The target was a J domain-containing protein from Dikarya, possibly one domain of a longer chain. J domains are best known as partners of Hsp70 chaperones, which they stimulate through a conserved His-Pro-Asp motif.

Target sequence: MRSANQAAAREEDEKFALADRVDAAVSAWRDGKRDNLRALLGSLDRVLWEGSGWKKVGMHELVMANKVKVIYMRAIAKTHPDKLPQDASTEVRLIAGLVFSTLNESWDKFKAENGL

The binder was a 68-residue minibinder that met the target with two helices. Starting sequence: EREARRFLRRFAEKFEMFLEVMRDLAEELRRGGEDPSETREEMVELIRDWGPWFVEKFRKLARRARAQ

The two are predicted to dock like this:
Amino acid sequence: MRSANQAAAREEDEKFALADRVDAAVSAWRDGKRDNLRALLGSLDRVLWEGSGWKKVGMHELVMANKVKVIYMRAIAKTHPDKLPQDASTEVRLIAGLVFSTLNESWDKFKAENGL
Amino acid sequence: EREARRFLRRFAEKFEMFLEVMRDLAEELRRGGEDPSETREEMVELIRDWGPWFVEKFRKLARRARAQ
């Protein structure tokens, strides 16, 4: 009984520490790019986890707004909380949540700027 | 009831966007775009990524409609 409570408390402390590290990494990725969806998508490979299946997107693929929309929808599919594997780690879930939120915010601005 | 409204809103947003993207890609194929096999691959990937999710949500909506 006591060891189960200690395990739960330890897990929660580790979760908070991990959240801080993940927030710093995601913040570094999006620094100066929050309102630039093309830049976010072009650098997404730098912040996503190993095994995500995301292939780096070249700048030539991000020229046309309609292509950016396609790539955005693929990025959202990779980071959507409902679509993560059941056994995804806490780290993966934290990265996905922050990236998903960032991309959605940037998409709203991109859509307005491009008449979409 | 609040959960149902939120579900419908979130579903509609993603489905609408999915349809828009698919329509844009289909139009690209119709116009004889620069790389038709790449465009077809993009369409297949989107269906693979999103199709099962939409099917699950449609089933949920159908169950709720019948329960009324």

The site lay mostly on target helices. Its middle was greasy, with V70, Y72, M73, I76, A77 and W107, and around that sat positive charge from K67, K69, R74 and K83. H80 and D82, both from the conserved motif, closed one end. In the starting design, binder residues M17, F18, V21 and L25 on helix 1, with L46 and W50 on helix 2, covered the greasy middle. D24, E28 and E42 paired with target lysines, while D49, W53 and K57 worked the end near H80, D82 and K83.

Everything said here about structure and binding was computed; none of it was measured at the bench. Each design was compared with the incumbent, the best design up to that point.

The verdict on E28T + E42K + E45D + W53S was reduced predicted binding, so the start remained the incumbent. E28 (helix 1) and E42 (helix 2) had each formed a salt bridge with the target's K67, and W53 (helix 2) had packed on H80 and hydrogen-bonded to D82. E45 had no steady contact. The model gave no reliable placement for the new design, so its contacts could not be read. Putting a lysine at position 42, facing a target lysine, probably did not help, but the four substitutions could not be separated.

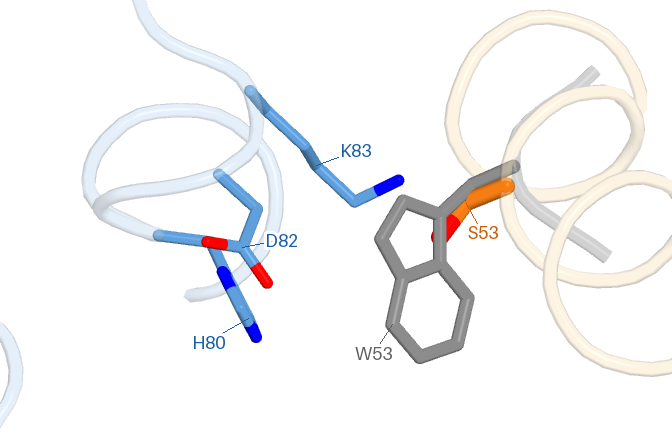
W53S beside the target's H80, D82 and K83, with the old side chain in gray, the new one in orange and the target's residues in blue. Only one of the repeated predictions is pictured each time, with dashes for its possible hydrogen bonds; the text goes by what most predictions agree on, which may be fewer bonds.

Introduced into the incumbent, E20D was predicted to produce no net change in binding, and it was not carried forward. E20, on helix 1, had only grazed the target's K69, and the shorter D20 held no steady contact at all. Both residues are acidic, and so little contact was at stake that a flat result was unsurprising.

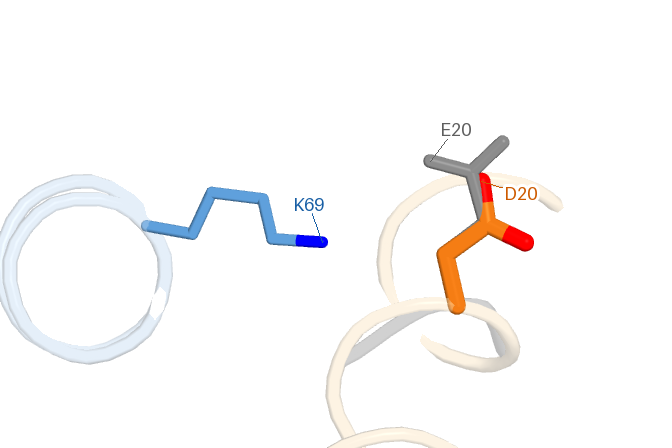
E20D beside the target's K69.

Let's talk about V21I. It helped predicted binding, and it became part of the incumbent. V21 sat mid-helix 1 and packed on the target's K69, V70 and M73; I21 packed on the same three. M17 also picked up K69, while F18 lost its packing on M73, D24 its salt bridge with K69, and L25 its packing on V70. The likely benefit was isoleucine's slightly larger greasy surface at a greasy spot, though the losses nearby leave that explanation incomplete.

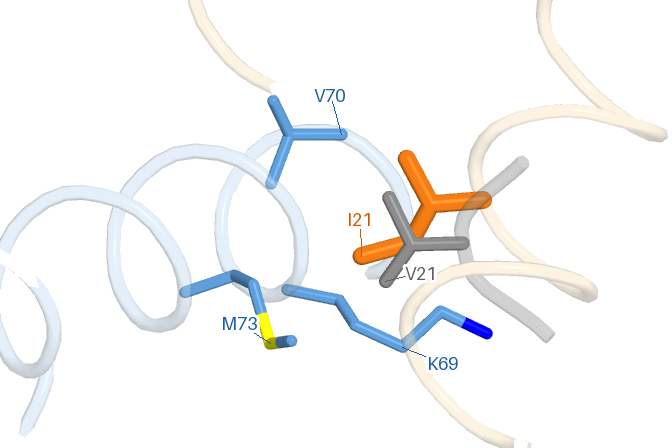
V21I beside the target's K69, V70 and M73.

M17L was tried next; predicted binding rose, and the substitution was kept. M17, one helical turn before I21, had packed on the target's K69, Y72, M73 and W107, and L17 packed on all four as well. D24 regained its salt bridge with K69, and W50 added packing on K83. Leucine and methionine are both greasy and similar in size, so the direct contacts did not explain the gain by themselves.

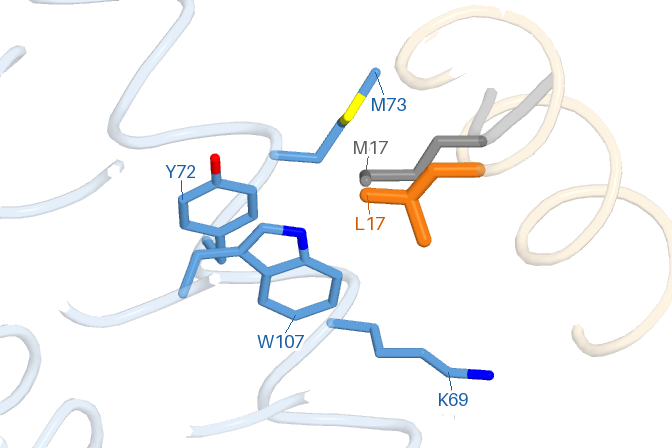
M17L beside the target's K69, Y72, M73 and W107.

The verdict on F18P was a large predicted loss of binding, and the incumbent stood. F18, on helix 1, was only lightly touching the target's M73 at this stage. With P18 the model no longer offered a trustworthy pose. Proline fits poorly inside a helix, so the damage may have reached well beyond one side chain.

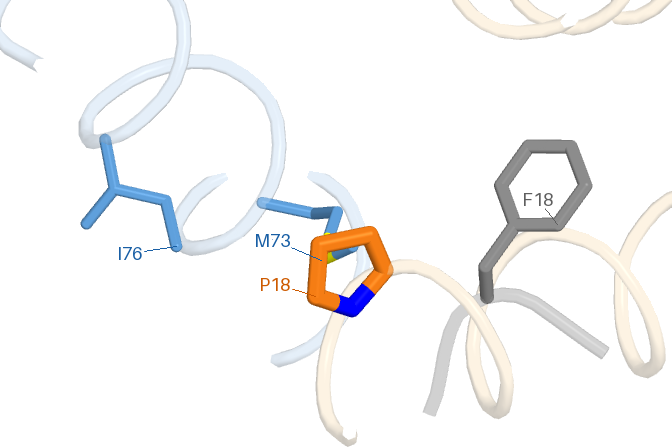
F18P, laid onto the earlier design's pose, beside the target's M73 and I76.

Introduced into the incumbent, K57M was predicted to leave binding about where it was, and it was set aside. K57, on helix 2, had formed a salt bridge with the target's D82, whereas M57 scarcely reached that residue. Methionine carries no charge and cannot replace the salt bridge, so the model seemed to place little weight on this pairing.

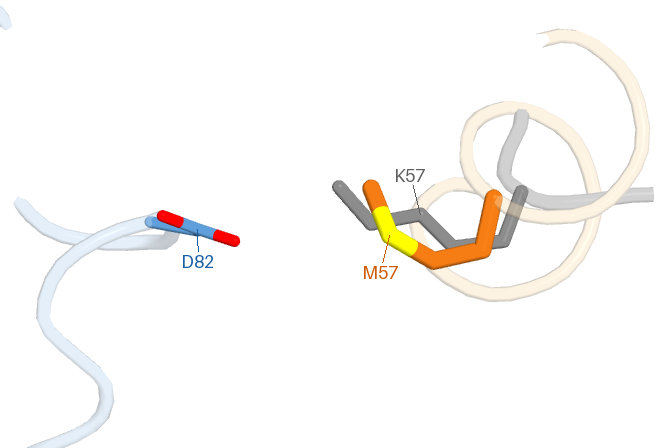
K57M beside the target's D82.

Let's talk about L17H + F18L + I21V + E42A. Together they hurt predicted binding badly, and none was kept. L17 and I21 had packed on the greasy middle of the target, F18 had lightly touched M73, and E42 had bridged to K67 and packed on V70. No dependable pose came back for the new set. Replacing a greasy leucine with the more polar histidine was a plausible contributor, but the group did not show which substitution mattered most.

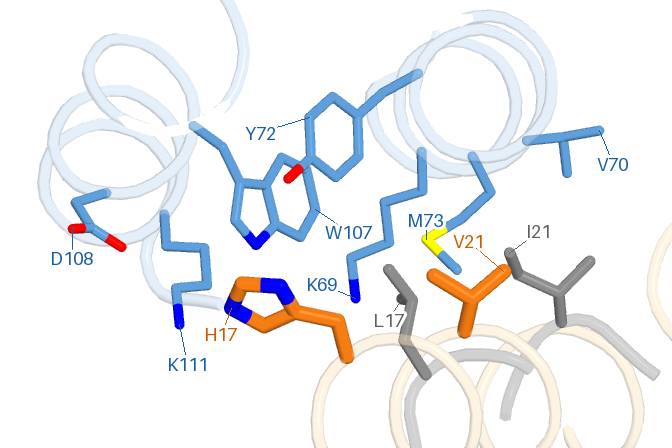
L17H and I21V beside the target's K69, V70, Y72, M73, W107, D108 and K111.

D24N was tried alone; predicted binding held steady, and D24 stayed in the incumbent. D24, on helix 1, had formed a salt bridge with the target's K69. N24 is similar in size but neutral, and it made only faint contact with N66. Losing the charge pair cost nothing the model could register, which suggests that this salt bridge was not carrying much by itself.

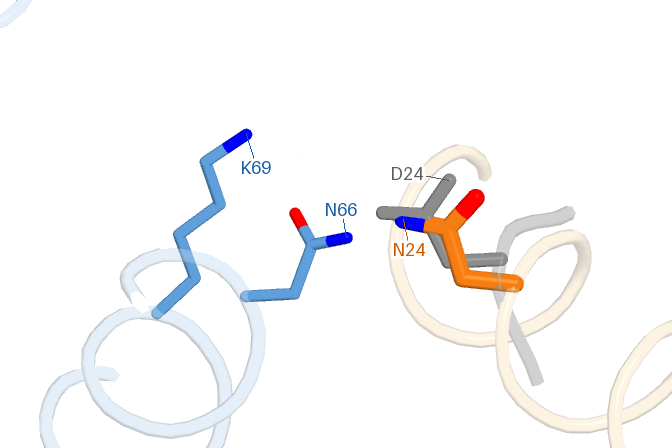
D24N beside the target's N66 and K69.

The verdict on K14E + E20S + D24E + F54Y was essentially unchanged predicted binding, and the group was not adopted. K14, near the middle of helix 1, had packed on the target's M73 and I76; E14 only skimmed M73, I76, H80 and F100. At K69, S20 kept a hydrogen bond where E20 had packed and bridged, and E24 kept the salt bridge D24 had made. Y54 touched M73 as faintly as F54 had. Elsewhere F18 gained packing on M73, while W53 and K57 both lost their contacts with D82. Gains and losses may have offset one another, but the group could not show that.

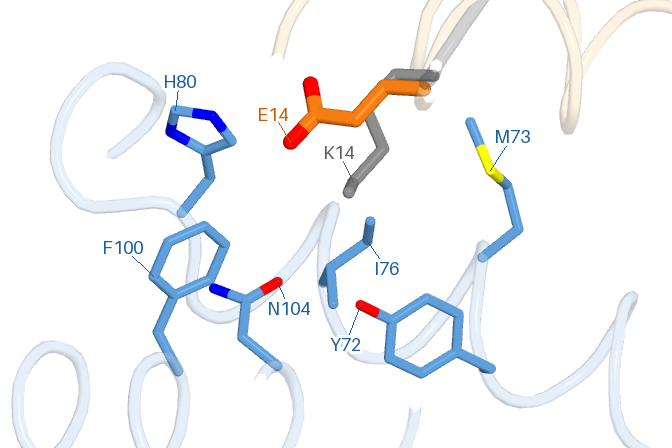
K14E beside the target's Y72, M73, I76, H80, F100 and N104.

Introduced into the incumbent, K14L was predicted to produce a gain in binding, and it was carried forward. K14 had packed on the target's M73 and I76; L14 packed on M73 alone. F18 and F54 both gained packing on M73, while W53 lost its contacts with H80 and D82. A likely reason is that an uncharged, greasy side chain suited the surface around M73 better than lysine did.

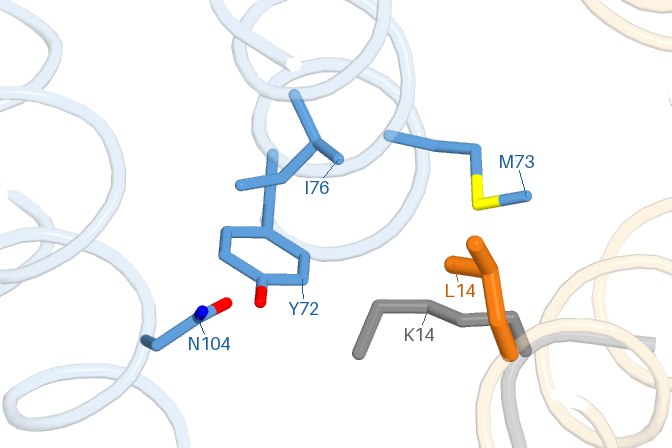
K14L beside the target's Y72, M73, I76 and N104.

Let's talk about F18S. It hurt predicted binding severely, and F18 was retained. F18 now packed firmly on the target's M73, while S18 only brushed it, and F54 lost its own packing on M73. Serine is small and polar, so it could not fill the space of a phenylalanine ring against a greasy methionine. That is the probable reason for the drop.

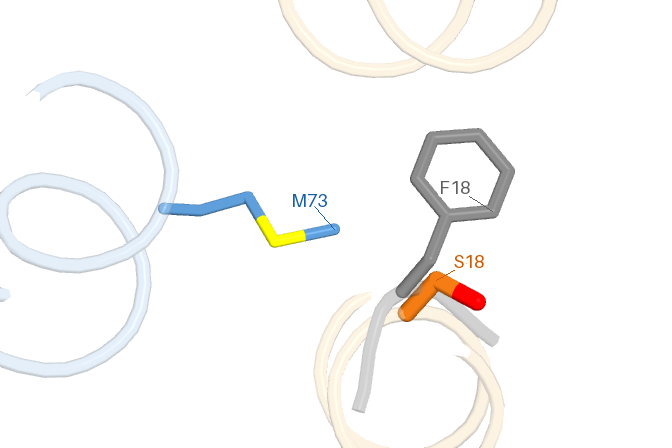
F18S beside the target's M73.

W50K was tried on its own; predicted binding dropped sharply, and the incumbent stood. W50, on helix 2, had packed on the target's M73, I76, A77 and K83, and its side chain had hydrogen-bonded to the backbone of M73. The model found no convincing pose with K50. Lysine has no aromatic ring to cover that greasy patch, which probably accounts for much of the loss.

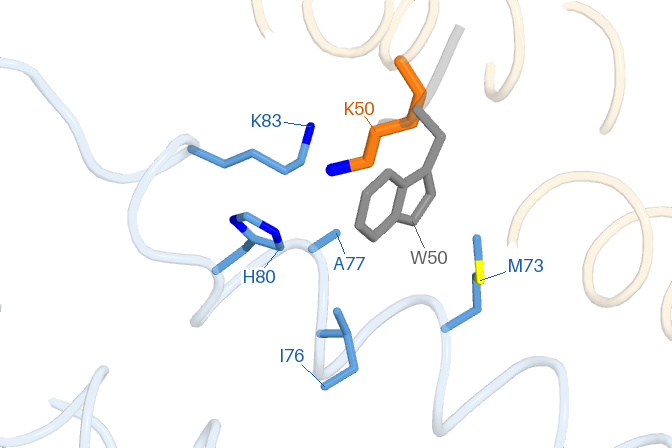
W50K, laid onto the earlier design's pose, beside the target's M73, I76, A77, H80 and K83.

The verdict on E42V was unchanged predicted binding, and E42 stayed. E42, on helix 2, had formed a salt bridge with the target's K67. V42 gave that up for slight contact with V70 and R74, and W53 regained its packing on H80. Valine's greasy surface may have made up for the missing charge.

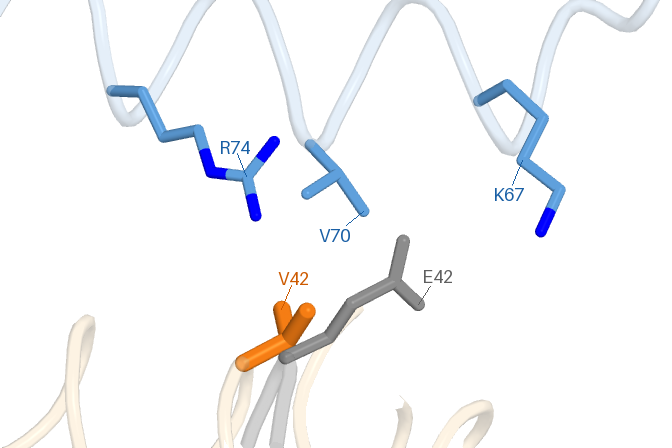
E42V beside the target's K67, V70 and R74.

Introduced into the incumbent, D24N + E42Q + E45M + L46R was predicted to produce a large loss in binding, and none of the four was kept. D24, E42 and E45 had bridged to the target's K69, K67 and R74, and L46, on helix 2, had packed on M73. The new contacts could not be read with any confidence. The set removed three negative charges facing a positive rim and put a positive charge where a greasy residue had been, so a charge mismatch was the likely problem. D24N had been neutral alone, but the others were not separated here.

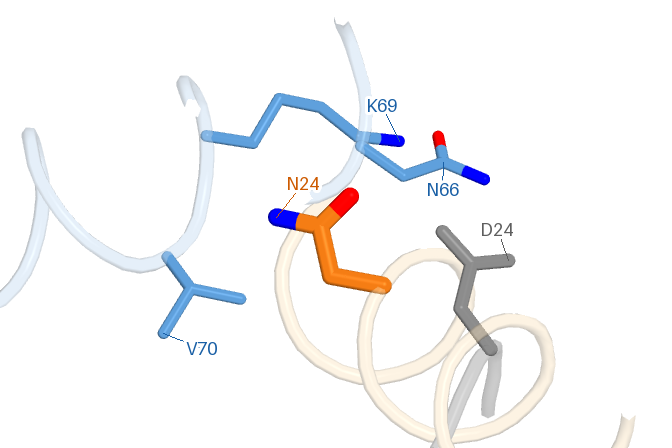
D24N, laid onto the earlier design's pose, beside the target's N66, K69 and V70.

Let's talk about E1S + E13R + D24E + L29V. Together they helped predicted binding, and all four entered the incumbent. Positions 1, 13 and 29 had no steady contact with the target before or after, and E24 kept the salt bridge with K69 that D24 had made. L25 regained packing on V70 and W53 on H80, while F54 lost M73. The contacts did not clearly explain the gain, and no single substitution can be credited with it.

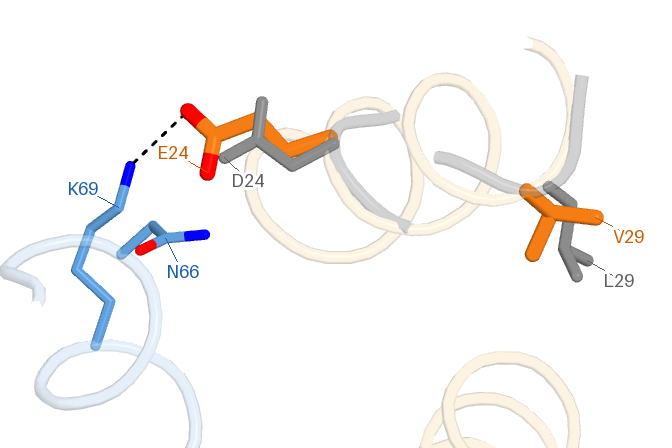
D24E and L29V beside the target's N66 and K69.

E20D + I21R + E28D + E42A was tried as a set; predicted binding fell steeply, and the incumbent was unchanged. E20 had bridged to the target's K69 and E42 to K67, I21 had packed on K69, V70 and M73, and E28 had barely met N66. The modelled pose was too uncertain to interpret. R21 put a positive charge beside K69 in a greasy setting, a likely source of trouble, though the set did not isolate it.

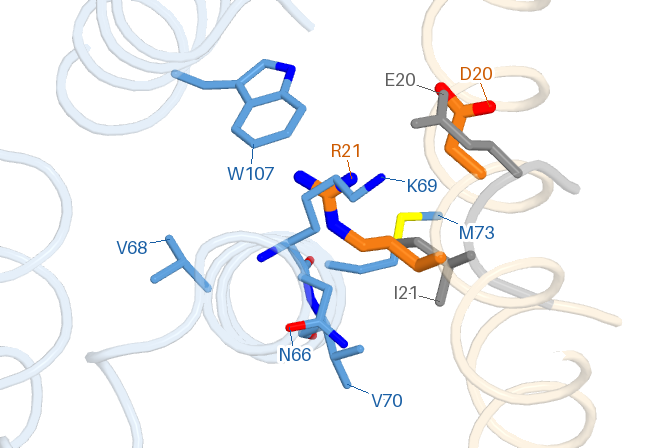
I21R and E20D, laid onto the earlier design's pose, beside the target's N66, V68, K69, V70, M73 and W107.

The verdict on E20Y was strongly reduced predicted binding, and E20 was kept. E20 had formed a salt bridge with the target's K69; Y20 still packed on K69 and hydrogen-bonded to it. Retained contact therefore did not protect the design. Tyrosine's bulk may have been the difficulty, since the smaller D20 and, within a group, S20 had both been tolerated.

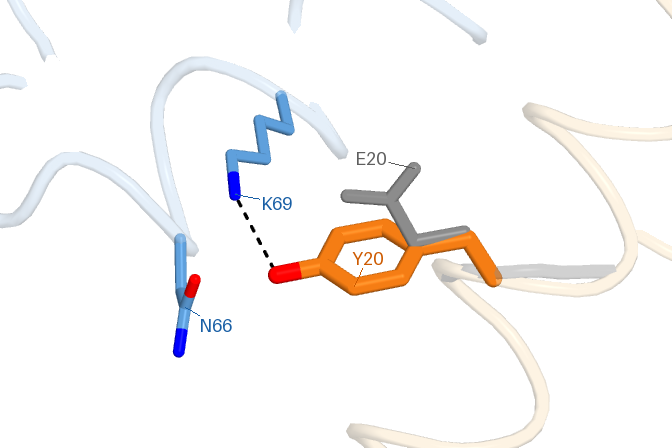
E20Y beside the target's N66 and K69.

Introduced into the incumbent, W53F was predicted to produce no net change in binding, and W53 remained. W53, on helix 2, had packed on the target's H80, D82 and K83. F53 kept H80 and K83 but lost D82, and L25 lost its packing on V70. Phenylalanine is smaller but still aromatic, which may be why it served about as well.

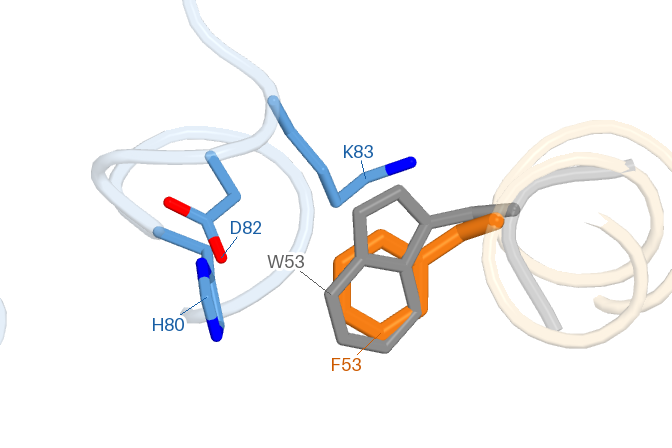
W53F beside the target's H80, D82 and K83.

Let's talk about F18D + I21T + E28I + W50Y. Together they hurt predicted binding badly, and the incumbent stood. F18 had packed on the target's M73, I21 on K69, V70 and M73, and W50 on M73, I76, A77 and K83, while E28 had only grazed N66. No reliable pose emerged. D18 and T21 made two greasy positions more polar, a plausible cause, but the four effects could not be told apart.

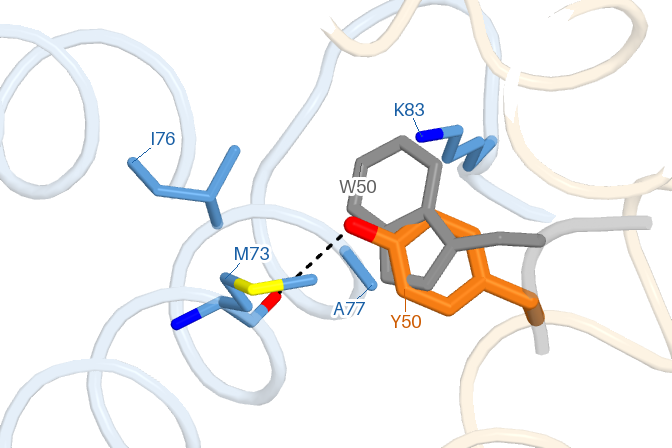
W50Y beside the target's M73, I76, A77 and K83.

The best design overall was therefore the one reached with E1S + E13R + D24E + L29V, which also carried V21I, M17L and K14L. It was predicted to bind far better than the start, with a confidently modelled interface.

Final sequence: SREARRFLRRFARLFELFLEIMRELAEEVRRGGEDPSETREEMVELIRDWGPWFVEKFRKLARRARAQ

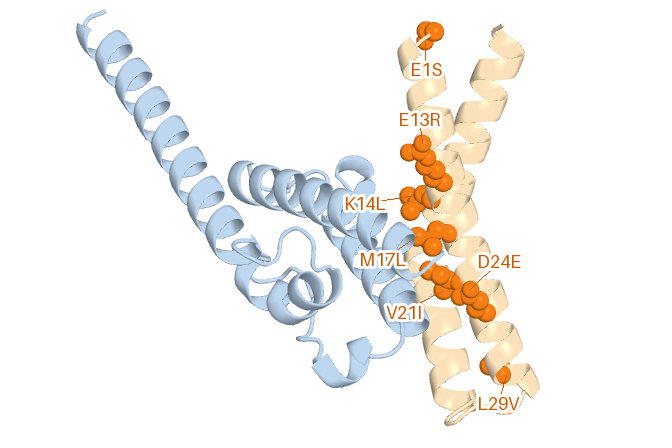
The whole final complex, with the target in pale blue, the binder in pale orange and the side chains that differ from the start as orange spheres.

The predictions favored a binder that treats M73 and its greasy neighbors as the center of the site. On helix 1, positions 14, 17 and 21 did best with leucine, leucine and isoleucine. Position 18 should stay phenylalanine: serine and proline were each very costly alone. On helix 2, W50 looked essential, since lysine there was ruinous and tyrosine appeared only in a failing group. L46 also belongs to this greasy surface, though its one replacement, arginine, was never tested alone.

Around that center, the target's lysines make acidic side chains a sensible choice at positions 20, 24 and 42, but no single salt bridge proved decisive. D24N and E42V were neutral alone, as was K57M at the D82 end. Position 20 accepted aspartate but not the bulk of tyrosine. Position 53 worked with either tryptophan or phenylalanine; serine there was seen only in a losing group. D49, whose backbone hydrogen-bonded to K83, was never varied, so its importance remains open.

What to avoid, on these predictions, is a polar or charged side chain pressed against M73 at positions 18 or 50, and probably at 21 and 46, where the evidence came only from groups. Position 14 was more forgiving, as lysine worked there and glutamate was tolerated within a group, but leucine was better. It also seems unwise to remove several acidic residues at once, even though some could be spared singly.